# Nanobody design against a putative pre-16S rRNA nuclease

Target, a putative pre-16S rRNA nuclease: MKRYIALDIGDVRIGVARSDIMGIIASPLETINRKKVKSVKRIAEICKENDTNLVVVGIPKSLDGEEKRQAEKVREYIEKLKKEIENLEIIEVDERFSTVIADNILKELNKNGAIEKRKVVDKVAASIILQTYLDMKK

Starting nanobody (VHH), numbered sequentially along the chain: QVQLQESGGGLVQAGGSLRLSCAASGTIDNIFYMGWYRQAPGKERELVAGINVFGRTRYADSVKSRFTISRDNAKNTVYLQMNSLKPEDTAVYYCAASTFDNADEYYWGQGTQVTVSS

Every structure and every effect on binding described here comes from computation, and none has been measured.

## Round 1: V53I, R58L and F100A

The binder takes V53I and R58L in CDR2 and F100A in CDR3, and together they are predicted to be strongly beneficial. The starting design cannot be placed reliably on the target, so there are no earlier contacts to compare.

In the mutant, binder L58 rests against target D20, M22, I24 and I25, a mostly hydrophobic loop that plausibly suits leucine better than a charged arginine. Binder I53 only grazes target I105 and L109, and binder A100 is just within reach of target P28, V120, K123 and V124. The gain cannot be assigned to any one mutation. The triple mutant becomes the parent, the design on which the next round builds.

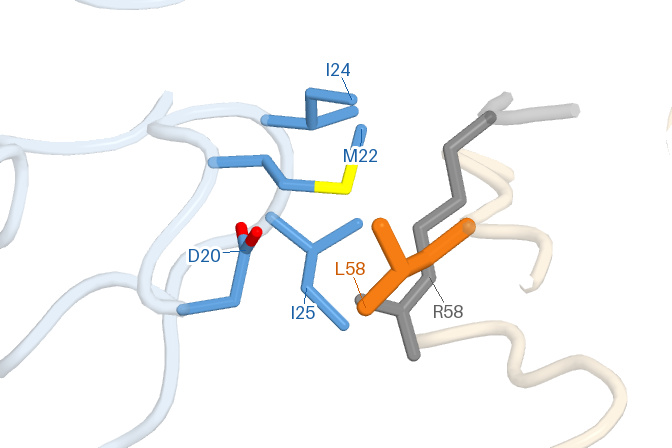
Binder R58L beside target D20, M22, I24 and I25, with the old side chain in gray, the new one in orange and target residues in blue. Each close-up shows one of several predicted models, with close polar atoms joined by dashes; the text goes by what most predictions agree on, which may be fewer bonds.

## Round 2: N52Q

With N52Q in CDR2, the binder ranks far worse than the parent. Binder N52 donates a hydrogen bond to the backbone of target A26 and also hydrogen-bonds to target Q131, whereas the Q52 variant has no dependable binding mode.

Glutamine offers the same amide one methylene farther out. The result suggests that the amide must sit at just the right distance to bridge these two parts of the target. The parent keeps N52.

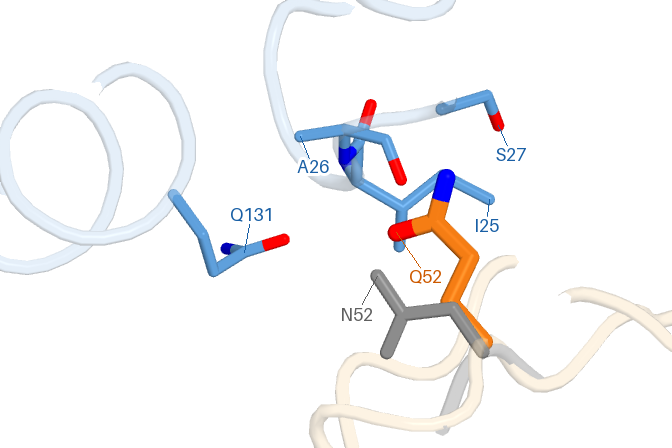
Binder N52Q, superimposed on the parent's pose, with target I25, A26, S27 and Q131.

## Round 3: D104G

The CDR3 mutation D104G is predicted to destabilize the complex. Binder D104 forms a salt bridge with target R18, and glycine, with no side chain, hardly reaches that residue. Binder F32 also loses its contact with target S27, and binder D101 loses its backbone hydrogen bond to target K123.

New contacts appear between binder N52 and target I25 and between binder A103 and target L29, but they apparently do not compensate. The missing charge pair is the likely cost, perhaps along with a more flexible CDR3. D104 stays.

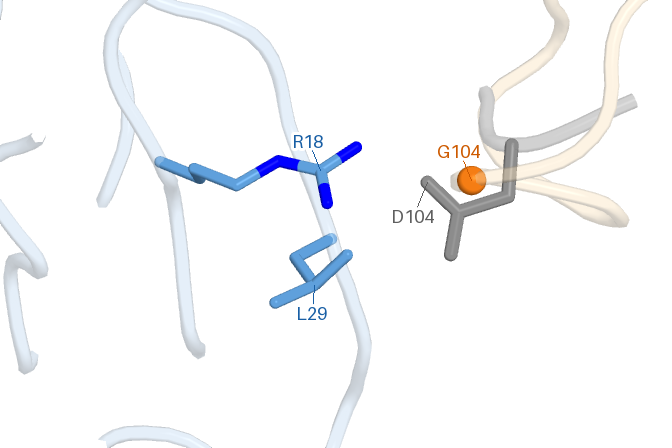
Binder D104G with target R18 and L29.

## Round 4: L58W

L58W in CDR2 is computed to be highly unfavorable. In the parent, binder L58 fits against target D20, M22, I24 and I25. With tryptophan there, the position of the whole nanobody becomes uncertain.

Both residues are hydrophobic, so size and shape are the likelier problem: a broad, rigid indole may not fit where leucine does. The mutation is dropped.

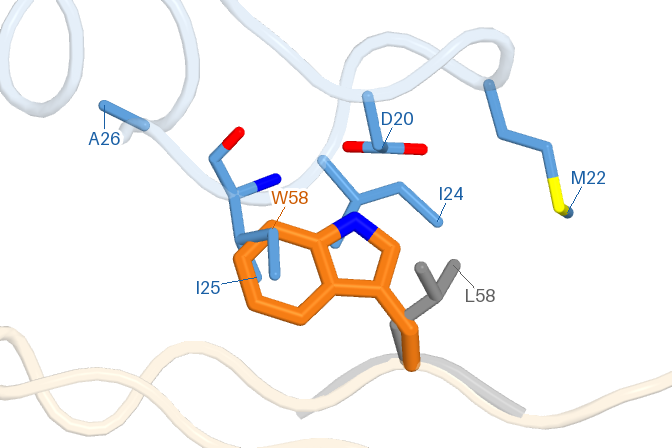
Binder L58W, overlaid on the parent's pose, with target D20, M22, I24, I25 and A26.

## Round 5: A103S

The CDR3 mutation A103S is predicted to stabilize the complex. Binder A103 simply lies against target P28, while S103 forms a hydrogen bond to that residue's backbone.

Serine adds a hydroxyl with little extra bulk, and a proline's backbone carbonyl is a good acceptor. This bond probably helps fasten CDR3 to the target strand. S103 is carried forward in the new parent.

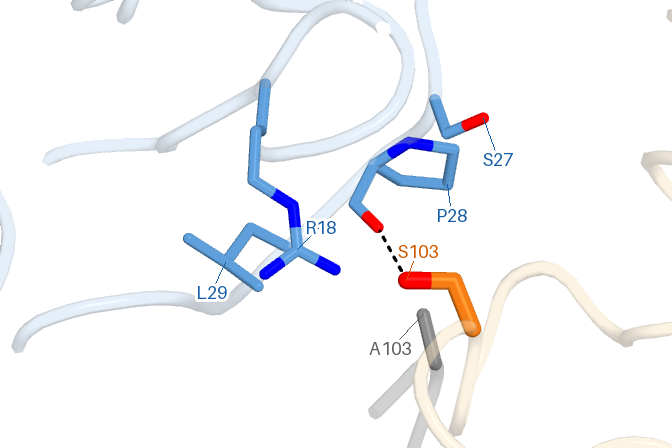
Binder A103S with target R18, S27, P28 and L29.

## Round 6: D29E, F54M and L58Y

Combining D29E in CDR1 with F54M and L58Y in CDR2 is predicted to be strongly deleterious. The variant yields no trustworthy arrangement of the two chains, so only the parent's contacts can be examined.

Binder D29 lies against target L109, N110 and N112 and hydrogen-bonds to the last of these. Binder F54 nestles among target helix residues I105, S127, I128 and Q131, and binder L58 covers target D20, M22, I24 and I25. Glutamate could overshoot the hydrogen bond, methionine lacks the flat face of a ring, and tyrosine may be too bulky, as tryptophan seemed to be. Any of these could be responsible, and none is kept.

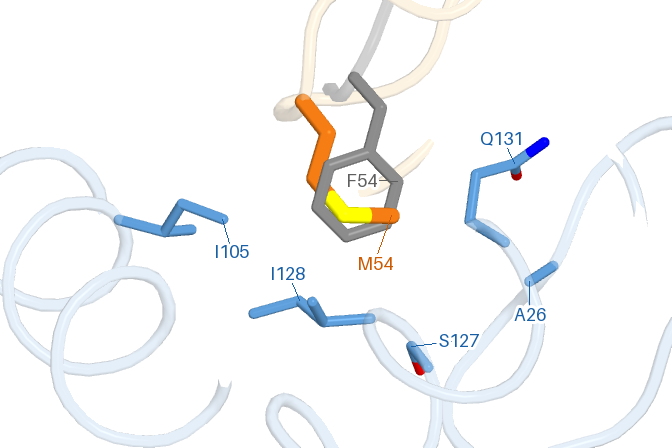
Binder F54M with target A26, I105, S127, I128 and Q131.

## Round 7: F32N

F32N in CDR1 ranks far worse than the parent. The ring of binder F32 lies across target S27, P28 and V124, and with asparagine in its place the complex is no longer modelled with confidence.

Proline and valine offer nonpolar surfaces that pair well with an aromatic ring. A small polar amide probably cannot cover them in the same way. The parent retains F32.

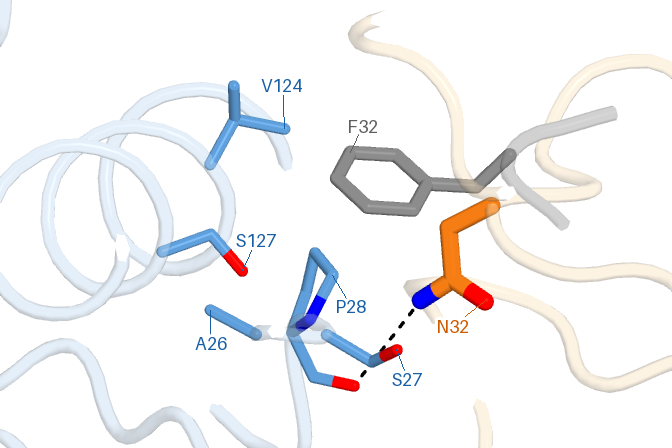
Binder F32N with target A26, S27, P28, V124 and S127.

## Round 8: I31V, F32Y and D101P

This round joins I31V and F32Y in CDR1 to D101P in CDR3, a set predicted to destabilize the complex severely. In the parent, binder I31 only brushes target L109, binder F32 contacts target S27, P28 and V124, and binder D101 makes a backbone hydrogen bond to target K123. The variant has no well-defined placement.

Tyrosine may push a hydroxyl into a site with no room or partner for it, and proline restricts the backbone and could reshape CDR3. Trimming the marginal I31 looks milder, but the effects cannot be separated. All three mutations are discarded.

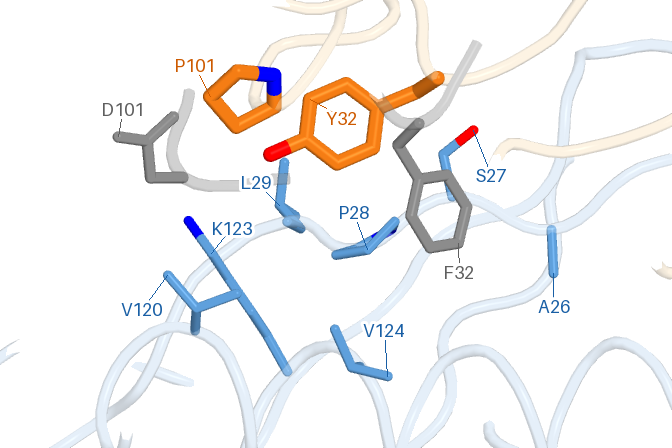
Binder F32Y and D101P with target A26, S27, P28, L29, V120, K123 and V124.

## Round 9: R56H

For R56H in CDR2, the computed effect is very unfavorable. Binder R56 runs along target Q131 and D135 and forms a salt bridge with the aspartate. The histidine variant cannot be positioned with any certainty.

Histidine is shorter than arginine and mostly uncharged at neutral pH, so it probably offers neither the reach nor the charge that suits target D135. The parent is unchanged.

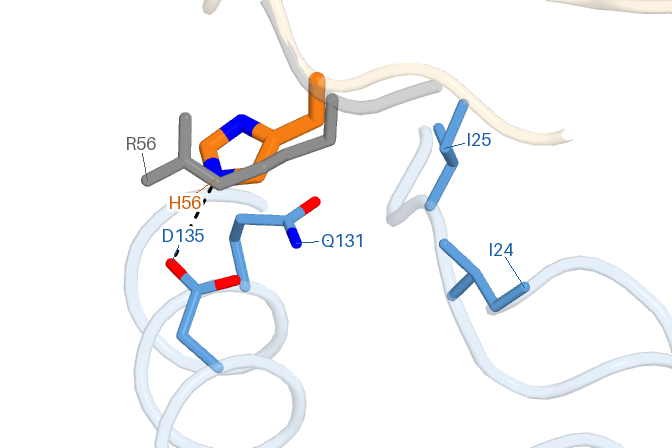
Binder R56H with target I24, I25, Q131 and D135.

## Round 10: R56Y

At the same position, R56Y ranks far worse than the parent. Binder Y56 still lies against target Q131 and D135, but the salt bridge is gone, and binder F32 loses contact with target V124.

Covering the same residues is evidently not enough. Histidine and tyrosine both give up arginine's long, positively charged side chain, which points to the charge pair as the feature that matters. R56 remains.

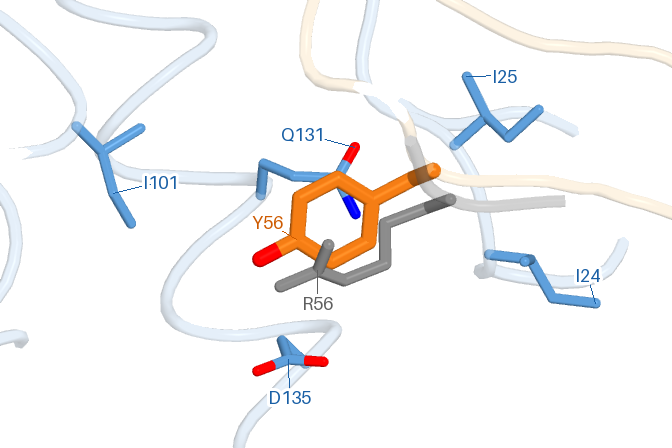
Binder R56Y with target I24, I25, I101, Q131 and D135.

## Round 11: T57A

T57A in CDR2 is predicted to be beneficial. Threonine and alanine alike make only glancing contact with target I24 and I25, and the one change elsewhere is that binder N30 no longer rests on target I115.

The contacts do not explain the gain. An indirect effect on the neighbouring binder residues R56 and L58 is possible, though speculative. A57 joins the parent.

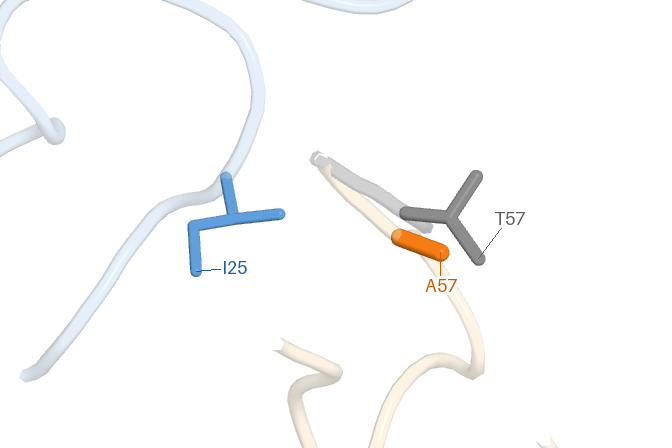
Binder T57A with target I25.

## Round 12: A100Y

A100Y in CDR3 is predicted to destabilize the complex greatly. In the current parent, binder A100 sits against target V120 and makes a backbone hydrogen bond to target K123. Tyrosine keeps both interactions and also reaches target L109 and V124.

However, binder F32 loses a contact with target S127, and binder D101 loses its backbone hydrogen bond to target K123. The large ring seems to win its own contacts by displacing other parts of the binder. The mutation is not kept.

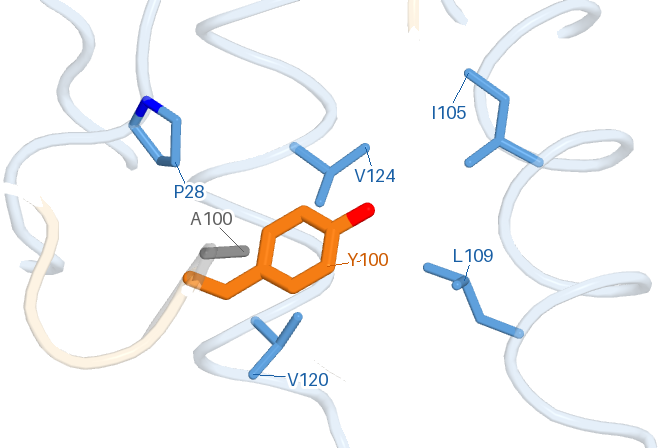
Binder A100Y with target P28, I105, L109, V120 and V124.

## Round 13: A100K

Lysine at the same site, A100K, is predicted to be highly deleterious. Binder K100 contacts target V124 but gives up alanine's contact with target V120 and its backbone hydrogen bond to target K123. Binder D101 trades its own backbone hydrogen bond to K123 for a salt bridge, and binder F32 gains contact with target A26.

Tyrosine and lysine differ in chemistry, yet both are large and both break the backbone bond at binder position 101. This suggests that a small residue lets CDR3 sit properly against the target helix. Placing a positive charge near target K123 may add to the cost. A100 stays.

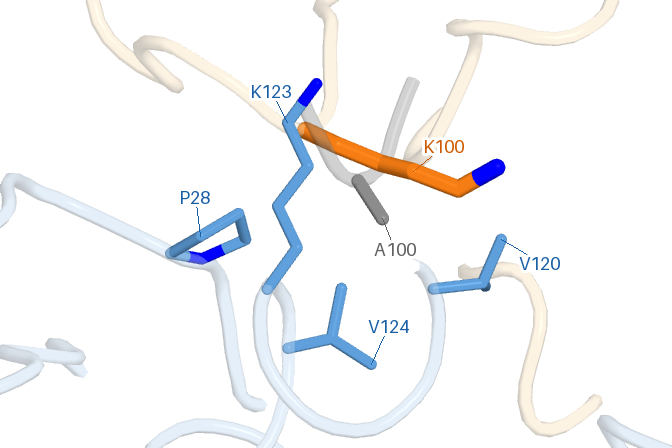
Binder A100K with target P28, V120, K123 and V124.

## Round 14: L58I

L58I in CDR2 is predicted to be roughly neutral. Binder I58 meets target D20, M22, I24 and I25 as leucine does, and binder N52 picks up a contact with target I25.

This target loop appears to accept a medium-sized aliphatic side chain with either branching pattern, in contrast to the much larger tryptophan. With no clear gain, the parent keeps L58.

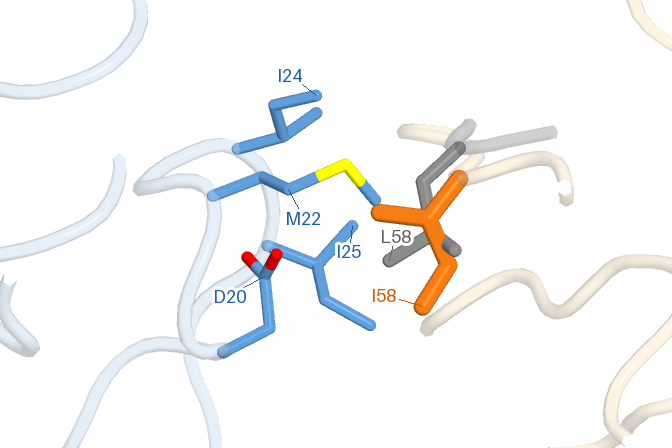
Binder L58I with target D20, M22, I24 and I25.

## Round 15: D101E

With D101E in CDR3, the binder ranks better than the parent. Binder E101 preserves the backbone hydrogen bond to target K123, and binder N30 regains its contact with target I115.

Glutamate carries the same negative charge on a longer side chain, which may sit more comfortably near the target lysine, although no salt bridge is modelled. The restored contact may help too, but its loss accompanied a gain in round 11, so it is at most a partial explanation. E101 is kept.

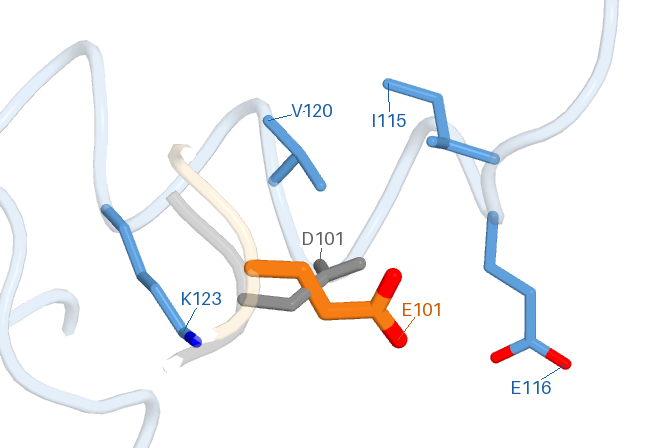
Binder D101E with target I115, E116, V120 and K123.

## The final design

The best design overall comes from round 15 and carries V53I, T57A, R58L, F100A, D101E and A103S. It ranks far better than the starting nanobody, and its interface is predicted with confidence.

Final sequence: QVQLQESGGGLVQAGGSLRLSCAASGTIDNIFYMGWYRQAPGKERELVAGINIFGRALYADSVKSRFTISRDNAKNTVYLQMNSLKPEDTAVYYCAASTAENSDEYYWGQGTQVTVSS

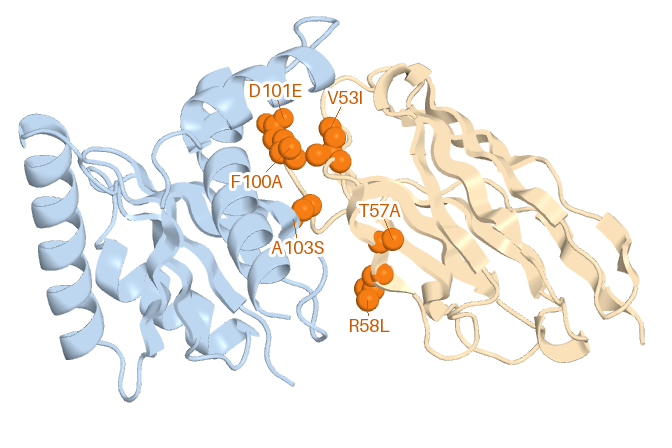
The whole final complex, with the target in pale blue, the binder in pale orange and the side chains that differ from the start as orange spheres.

## What this target wants from a binder

The predictions favor hydrophobic side chains sized to their sites. Binder position 58 takes leucine or isoleucine against target M22, I24 and I25, and position 32 favors phenylalanine over target S27 and P28. In the final model, binder I53 and F54 cover the target's helical surface around I105, L109 and I128, binder Y33 contacts target I25, and binder D29 and N30 meet the target segment from L109 to I115. None of these five positions was changed alone, so their preferences are less certain.

Among polar residues, the predictions favor asparagine at binder position 52, linking the backbone of target A26 with target Q131, and serine at 103, bonding to the backbone of target P28. They also favor complementary charges, with binder R56 facing target D135 and binder D104 facing target R18. Alanine is preferred at binder positions 57 and 100, and glutamate at 101, with its backbone hydrogen bond to target K123 intact.

The changes to avoid in the binder, by the same predictions, are removing either salt bridge, lengthening the amide at 52, replacing the ring at 32 with a small polar group, and adding bulk at 58 or 100. A larger side chain can touch more of the target and still rank far worse, probably because it unsettles the interactions around it.